The target is the bacterial BREX-3 system P-loop-containing protein BrxF.

Target sequence: MAEPLADQVLRKIGEARELYHRLILMVGPAGSGKTSALQEVSASTSAPLVNVNLELSRRMLDLTERQRALQLPRLLGEIVGEATGELVLLDNIEILFDVHLKQDPLRLLQGLSRNKTVVAAWNGSIVDGHMTYAVPDHPEYRRYPIRDFLVASPEVTT

Starting minibinder sequence: DYMRDAYLEYQQKVKAVVGGDEAALSAALERLNNVYYKFKRGEGLSAEEALERFEEILRDFAQ

Computed backbone of the complex, before any changes:
């Protein structure tokens, strides 16, 4: 019997209260129900749901590439800091992996999660105890040990 | 990279077309953003289709 992804996330939010990095990552492929789960969590908690691709694109519209790379961490911090409450939900985070912007996406999210509980949808997978984004041949490929964040997954049935 | 450059270029084109209409700019940027990231995620949108969508969006707001 599969636990609904939104319920899994709500439980992980409670668990995160005791951690240095209060970060929950919903890890699964595109189209695996992560956005629907975030919408359910938002409705249940009243936490704001942020489209990161869109909100950063808006704020970087008139910046040069150099300015975008330099200012992205500050702009993301402002988006999260301006969000009402102690919980923020981040969807559509692909812009954080853009090689031209020269960011470390997990490090960014972990930094944000020190002062506010952060849930993010991560279009990736879990392989050999590591979380990945993209595939090894892709310039945006990332591989991280599962450390200092909690994981929620669309596939909980064995 | 060439699709990223096109996306950024269309952002500037829609900005020019809508002028100071902040609501129209917000709507146009959201539509461009949705197209570009659908393409980037590989969700069944080819580069040619994405470029056609960008131009369609520009025309919609040029009216």
């Amino acid at each position: 019997m599969a636990e609904p992804l939104a319920d899994q996330v709500l439980r992980k939010i409670g668990e995160a209260r005791e951690l240095y990095h209060r970060l929950i990552l919903m890890v699964g492929p595109a189209g695996s129900g992560k956005t629907s789960a975030l919408q359910e969590v938002s409705a249940s908690t009243s936490a704001p749901l942020v489209n990161v691709n869109l909100e950063l694109s808006r704020r970087m519209l008139d910046l040069t590439e150099r300015q975008r790379a330099l200012q992205l961490p500050r702009l993301l911090g402002e988006i999260v800091g301006e969000a009402t409450g102690e919980l923020v939900l981040l969807d559509n985070i692909e812009i954080l992996f853009d090689v031209h912007l020269k960011q470390d996406p997990l490090r960014l999210l972990q930094g944000l999660s020190r002062n506010k509980t952060v849930v993010a949808a991560w279009n990736g997978s879990i392989v050999d105890g590591h979380m990945t984004y993209a595939v090894p041949d892709h310039p945006e490929y990332r591989r991280y040990p599962i450390r200092d964040f909690l994981v929620a997954s669309p596939e909980v049935t064995t | 990279d060439y699709m990223r450059d096109a996306y950024l270029e269309y952002q500037q084109k829609v900005k020019a077309v809508v002028g100071g209409d902040e609501a129209a700019l917000s709507a146009a940027l959201e539509r461009l953003n949705n197209v570009y990231y659908k393409f980037k995620r590989g969700e069944g949108l080819s580069a040619e289709e994405a470029l056609e969508r960008f131009e369609e969006i520009l025309r919609d707001f040029a009216q």

Nothing here is measured: all structures and all effects on binding are predictions.

The first step applies R4->K/L8->M/N33->Y to the starting binder, the initial baseline. On binder helix 1, R4 forms salt bridges with target E65 and D98 and a hydrogen bond to H100, while L8 grazes E65 and R68. On helix 2, N33 lies against target N53 and L54 and hydrogen-bonds to S57 and the N53 backbone. The combination is expected to weaken binding greatly, and no reliable pose emerges. Losing arginine's branched hydrogen-bonding group or crowding position 33 could each be responsible.

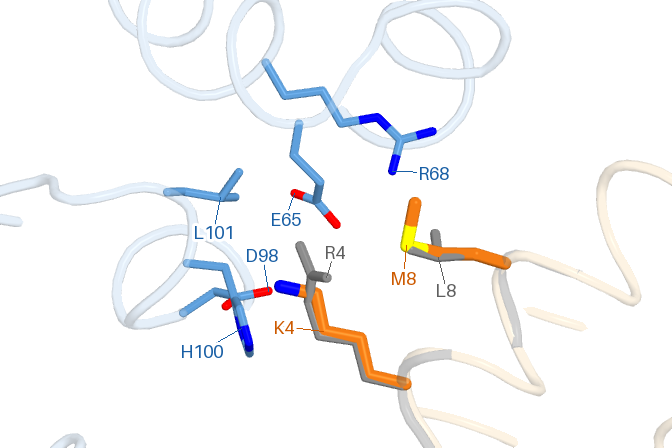
R4->K/L8->M laid onto the earlier pose near target E65, R68, D98 and H100, with old side chains gray, new ones orange and target residues blue. The close-ups each come from a single predicted structure, whose polar contacts are dashed; the text follows the consensus of the predictions, so the two can differ.

Y7->T shrinks a helix 1 residue that only brushes target S57. This variant is predicted to be a much weaker binder than the baseline. The threonine makes no lasting contact, and the pose shifts, drawing binder Q11 and L29 off target L61 and binder N33 off N53. The ring may support neighboring interface residues despite its own modest contact.

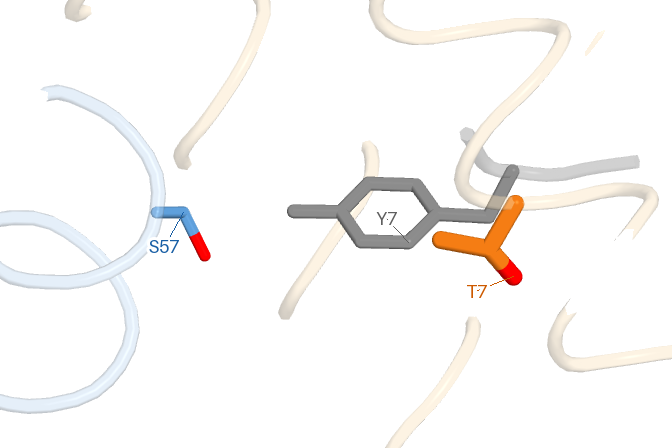
Y7->T beside target S57.

D1->E/K15->R/Y37->P alters the binder's hydrogen bond from D1 to target H100, its salt bridge from K15 to D62, and the packing of Y37, on helix 2, against N53, E94 and I95. In this variant, the modelled interaction is severely weakened. The binder docks differently, with E1 and P37 disengaged and R15 just reaching target H138. Proline, which removes the ring and disrupts helical hydrogen bonding, is a plausible but unproven cause.

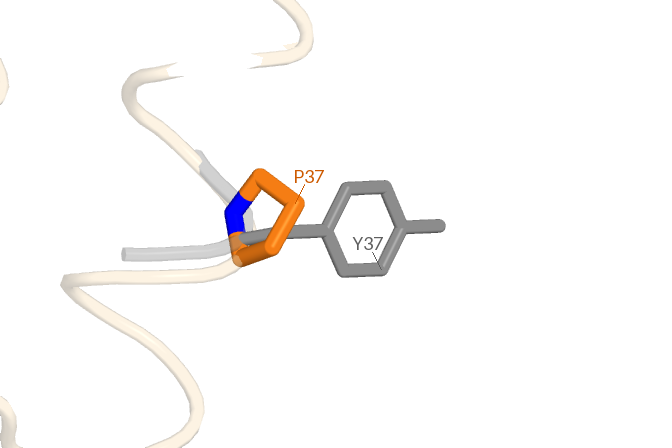
Y37->P, with the old binder laid onto the new pose and no target residue close enough to draw.

Y37->N changes only the tyrosine that covers target N53, E94 and I95. Here predicted binding drops sharply. The binder adopts another pose, in which N37 has no stable partner. A short amide probably cannot replace the broad packing surface of the ring.

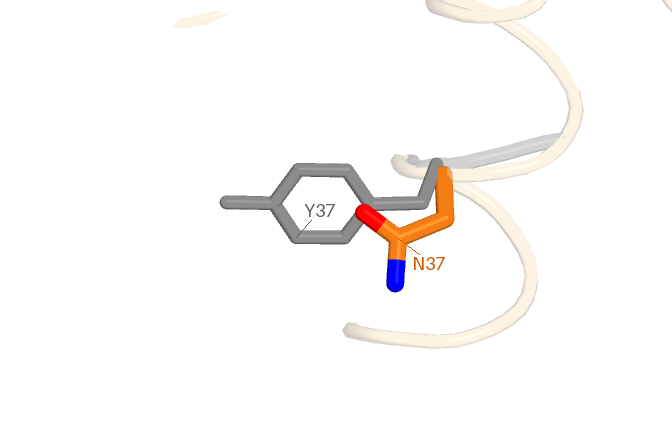
Y37->N, with the old binder laid onto the new pose and no target residue within range.

L29->Q puts a polar group on binder helix 2, where leucine rests against target L61. The mutation is expected to weaken binding substantially, and the complex can no longer be modelled with confidence. An amide is costly to bury without hydrogen-bond partners, so this position probably needs a hydrophobic side chain.

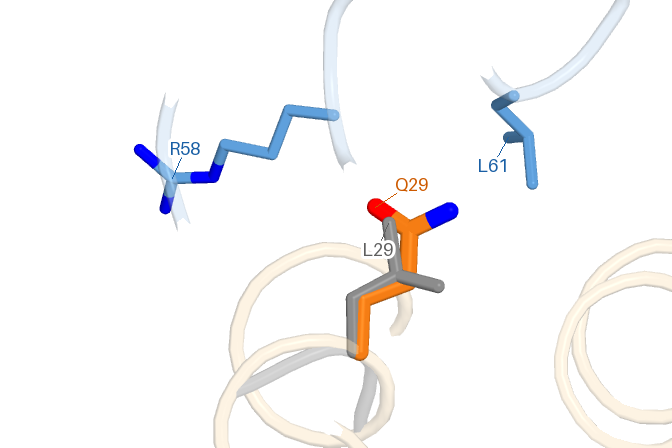
L29->Q laid onto the earlier pose beside target R58 and L61.

R41->K keeps the positive charge of a helix 2 residue that packs against target E94 and forms a salt bridge with it. The lysine variant is computed to be a far weaker binder than the baseline. It yields no dependable pose, which suggests that charge alone is not enough at this position.

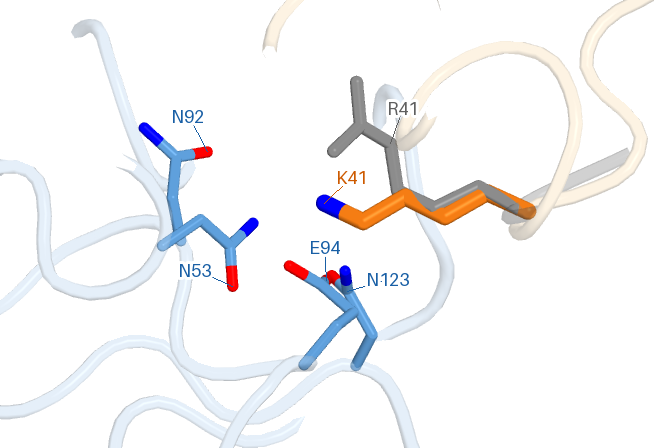
R41->K laid onto the earlier pose near target N53, N92, E94 and N123.

R41->E reverses the charge of that same partner of target E94. In this variant, the predicted interaction is strengthened, and it becomes the baseline. E41 hydrogen-bonds to target N123, although it sits near the like charge of E94. Binder K15 and L25 now pack against target L61, L29 moves from L61 to R58, and N33 loses its hold on L54 and the N53 backbone. The new hydrogen bond and the repacking may outweigh the repulsion; simple charge pairing explains neither this result nor the lysine one.

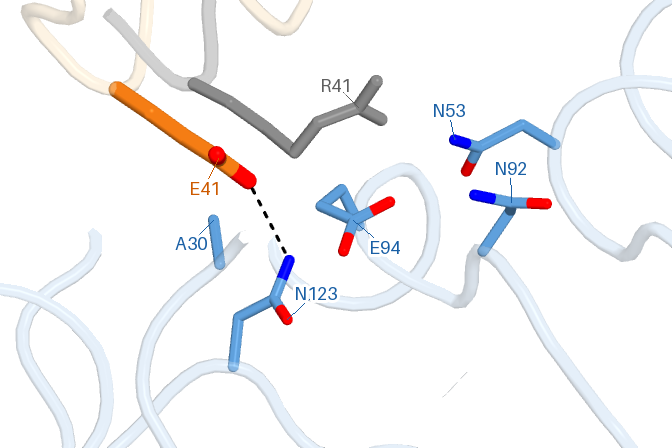
R41->E among target A30, N53, N92, E94 and N123.

D21->N removes the charge from a binder loop residue with no regular target contact. Modelled binding falls steeply. N21 has no partner either, yet the binder docks differently. The contacts do not explain this, though aspartate just before a helix often stabilizes its first turn.

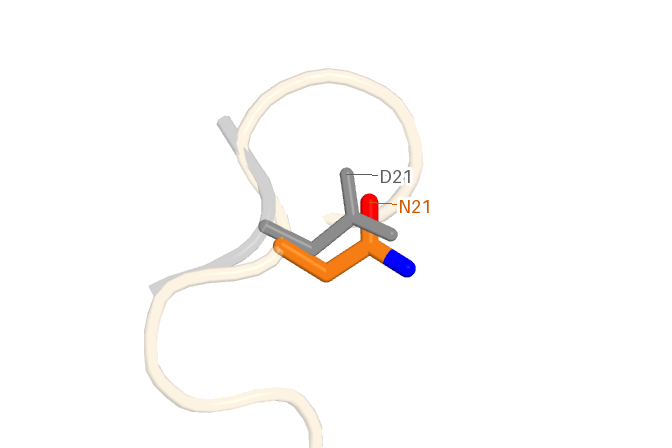
D21->N, with the old binder laid onto the new pose and no target residue nearby.

Y37->T/E41->I/E43->L replaces the binder's ring over target N53, E94 and I95, its hydrogen-bond partner for N123, and a loop residue skimming A30. Together these mutations are expected to weaken binding. T37 packs only against E94, I41 loses contact, and L43 still just skims A30. Binder N33 trades its hydrogen bond to target S57 for one to N53, R4 loses its bond to H100, and K40 gains packing on E140. Reduced coverage at 37 and the missing N123 bond may both contribute.

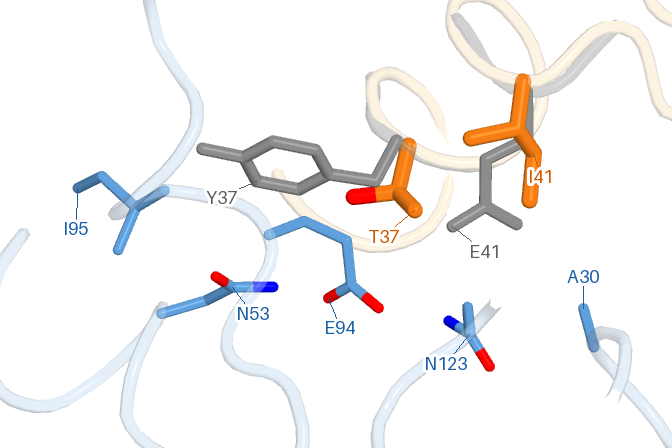
Y37->T/E41->I near target A30, N53, E94, I95 and N123.

K13->R exchanges basic residues at a helix 1 position that does not engage the target. The variant is about equal to the baseline in predicted binding and is not kept. Arginine makes no steady contact either, as expected of a tolerant site outside the interface.

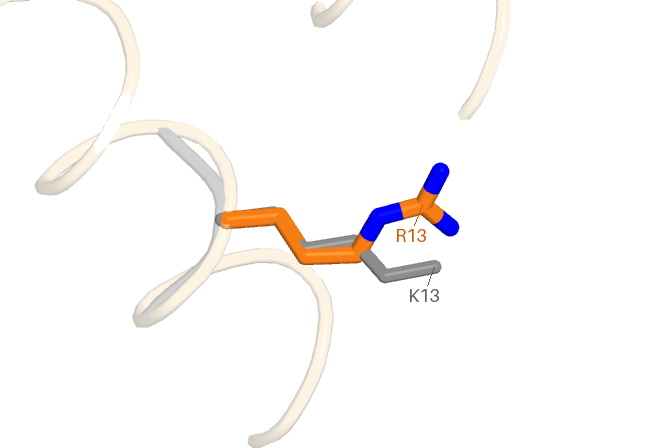
K13->R, with no target residue close enough to show.

K13->R/N33->L/E41->R combines that exchange with changes to binder N33, which hydrogen-bonds to target S57, and E41, which bonds to N123. The computed interaction is strengthened, and all three mutations pass into the new baseline. L33 packs against target N53 and L54, the restored R41 rests on A30, and R13 remains free. Binder Y37 gives up target I95, and R4 is no longer near the like charge of R68. Since K13->R alone changed little and R41 is the starting residue, hydrophobic packing by L33 is the likeliest source of the gain, although it is not tested alone.

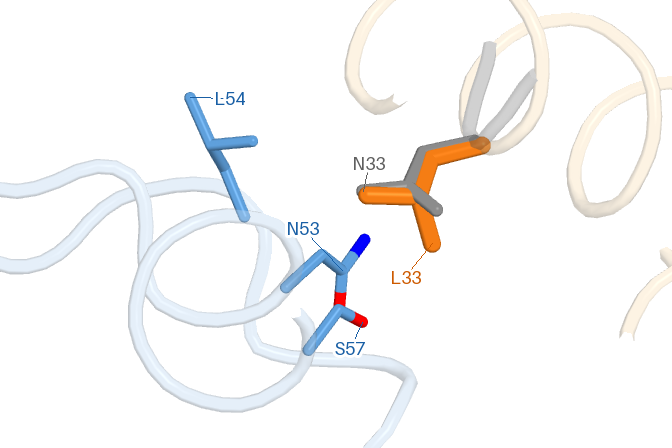
N33->L against target N53, L54 and S57.

L8->F/E30->Q/Y37->S changes the binder's light contact with target E65 and R68, the packing of E30 on L54, and the ring over N53 and E94. Predicted binding goes down markedly. The pose changes, and none of the new side chains holds a target contact. The result resembles Y37->N, so loss of the ring may suffice, but the other mutations could add to it.

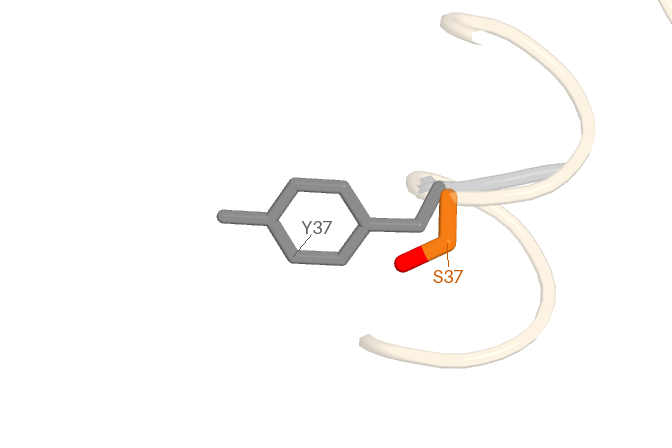
Y37->S, with the old binder laid onto the new pose and no target residue in range.

S26->Q lengthens a helix 2 residue that now only grazes target L54 and R58. The mutation is expected to weaken binding. Q26 does pack against both residues, so added contact is no guarantee of improvement. Confining a longer, flexible polar side chain may cost more than the packing returns.

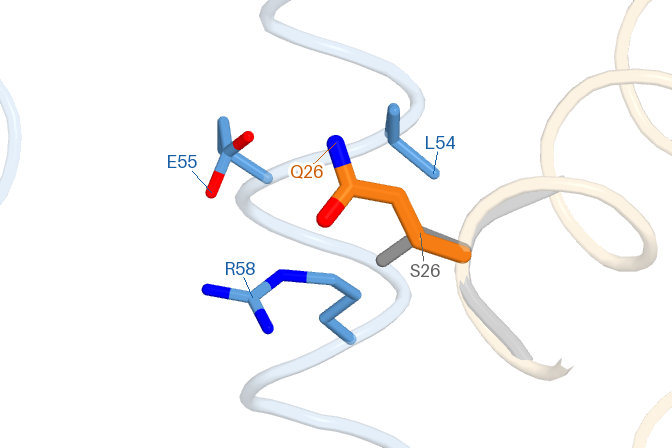
S26->Q beside target L54, E55 and R58.

E22->K reverses a charge near the start of binder helix 2, in marginal contact with target R58. The variant is predicted to bind much like the baseline, which stays in place. K22 has no lasting target contact, and the original opposite charges probably contributed little at this edge.

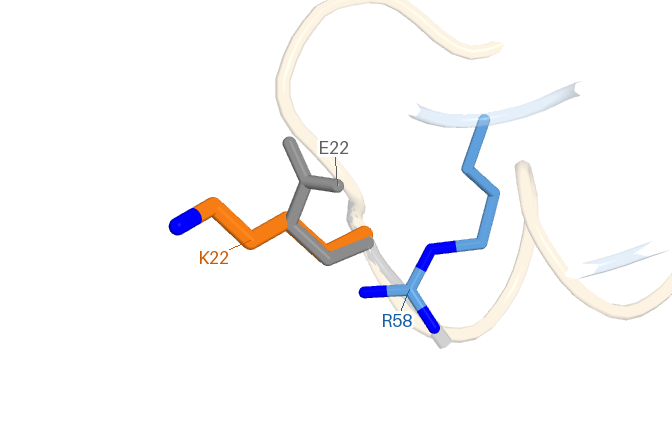
E22->K near target R58.

R4->K/L8->D/Q11->M reworks binder helix 1, where R4 pairs with target E65 and D98 and packs on H100, L8 brushes E65 and R68, and Q11 lies against L61. In this variant, the modelled interaction is weakened. K4 keeps the E65 salt bridge but loses D98 and H100 and approaches the positive R68. D8 pairs with R68 but sits near the negative E65, while M11 maintains the L61 contact. Small gains along helix 2, with target S57, I95 and H138, do not compensate. The lost reach of arginine and the new repulsions are plausible causes.

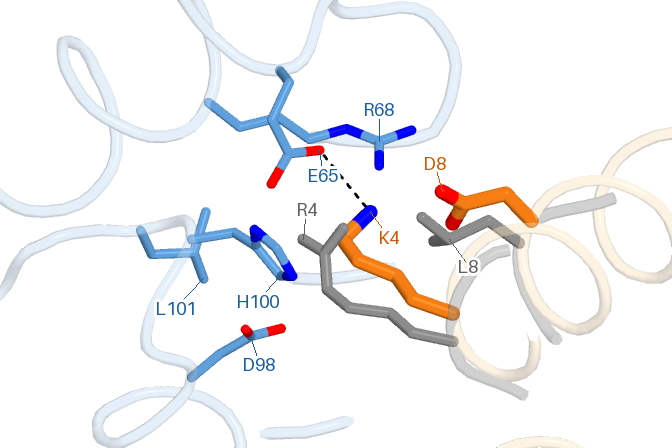
R4->K/L8->D among target E65, R68, D98, H100 and L101.

R4->L/Y37->Q/R41->F removes the binder's salt bridges to target E65 and D98, its ring over N53 and E94, and the arginine resting on A30. Computed binding declines drastically, leaving no trustworthy pose. Leucine cannot pair with carboxylates and glutamine offers less surface than tyrosine, so both ends of the interface probably suffer, in unknown proportions.

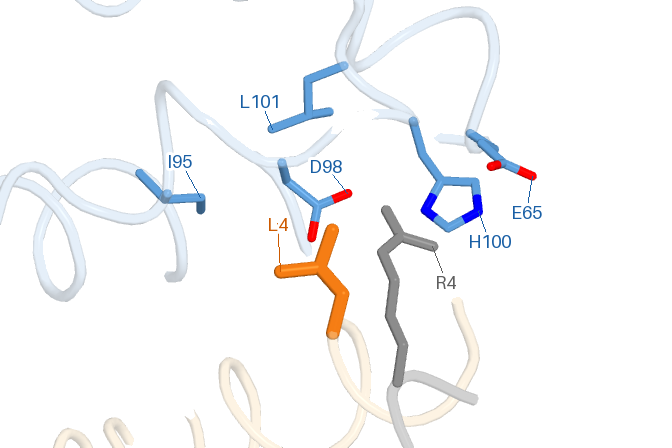
R4->L near target E65, I95, D98, H100 and L101.

L29->S shortens the binder leucine that now packs against target R58. This is expected to weaken binding heavily. The binder settles elsewhere, and S29 finds no steady contact. Polar replacements both long and short have now fared badly, supporting the inference that this position needs nonpolar bulk.

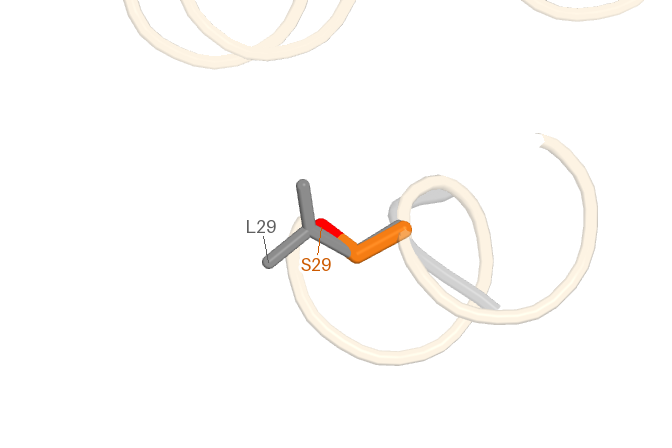
L29->S, with the old binder laid onto the new pose and no target residue near enough to draw.

L8->Q/L33->S/Y37->H alters the binder's slight contact with target E65 and R68, the leucine against N53 and L54, and the tyrosine against N53 and E94. The variant is a weaker predicted binder than the baseline. Q8 hydrogen-bonds to E65, H37 retains the tyrosine's partners, and binder R41 regains a salt bridge to E94, but S33 scarcely reaches N53. Lost packing at 33 is the most apparent explanation, though histidine may also be an imperfect substitute.

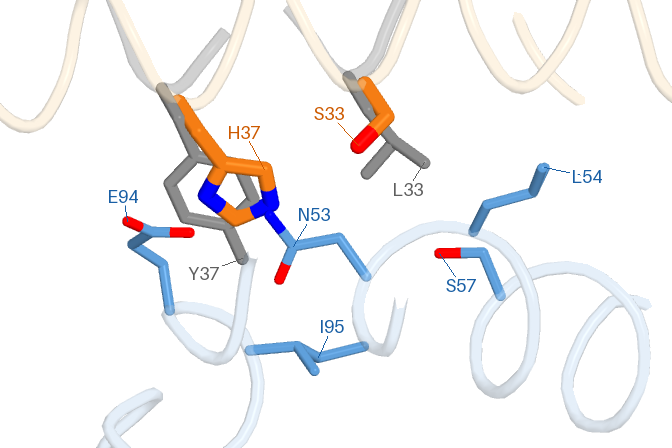
L33->S/Y37->H beside target N53, L54, S57, E94 and I95.

L8->D/S26->E/K40->R changes binder L8, at the fringe of target E65 and R68, S26, at the fringe of L54 and R58, and K40, which pairs with E140 from helix 2. The predicted interaction is greatly weakened. Yet D8 forms a salt bridge with target R68, E26 with R58, R40 with E140, and binder R41 with E94. These contacts do not account for the loss, although exposed ion pairs often repay little of the cost of shedding water.

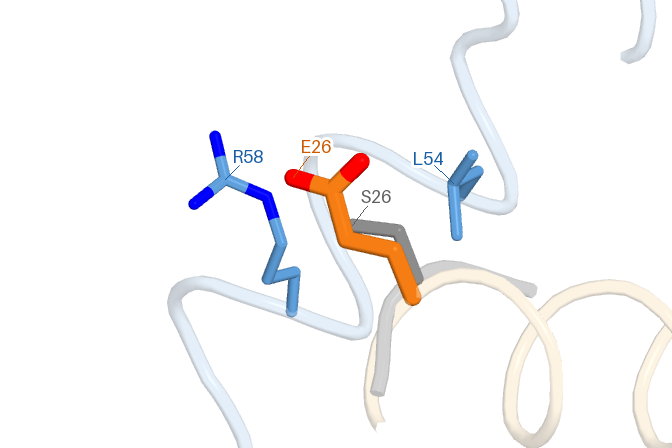
S26->E beside target L54 and R58.

The best design is the K13->R/N33->L/E41->R variant. Because position 41 returns to arginine, it differs from the start only by K13->R/N33->L. It has a confidently modelled interface and is predicted to bind better than the starting design.

Final sequence: DYMRDAYLEYQQRVKAVVGGDEAALSAALERLLNVYYKFKRGEGLSAEEALERFEEILRDFAQ

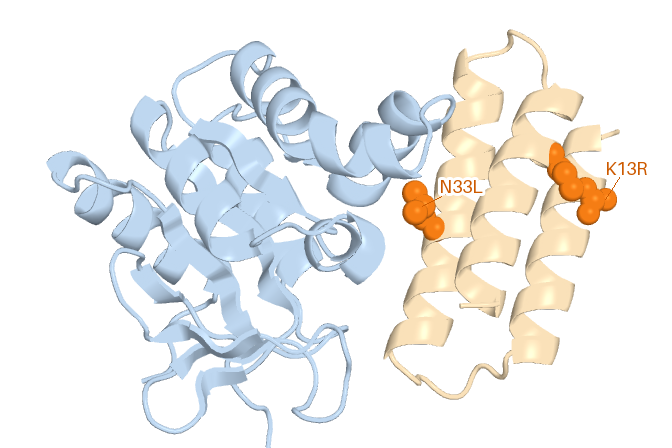
The whole final complex, with the target pale blue, the binder pale orange and side chains that differ from the start as orange spheres.

The predictions favor a binder that packs closely along the target helix bearing N53, L54, R58 and L61. Binder position 29 appears to need a hydrophobic side chain such as leucine, and leucine is also favored at 33, against target N53 and L54. Tyrosine is preferred at 37, over N53 and E94, where every variant with a replacement loses ground. Binder Q11, K15 and L25 surround target L61, Q12 hydrogen-bonds to its backbone, and E30 lies against L54.

Around this center, the predictions favor arginine at binder position 4, reaching target E65, D98 and H100, and the best design keeps lysines at 15 and 40 for target D62 and E140. Position 41 accommodates arginine or glutamate, depending on context, but lysine fares poorly. Positions 13 and 22 tolerate the changes tried, whereas Y7 and D21 are best retained despite little or no target contact. The predictions argue against polar residues at 29, smaller residues at 37, longer polar residues at 26, and adding peripheral salt bridges on the assumption that more contacts mean tighter binding.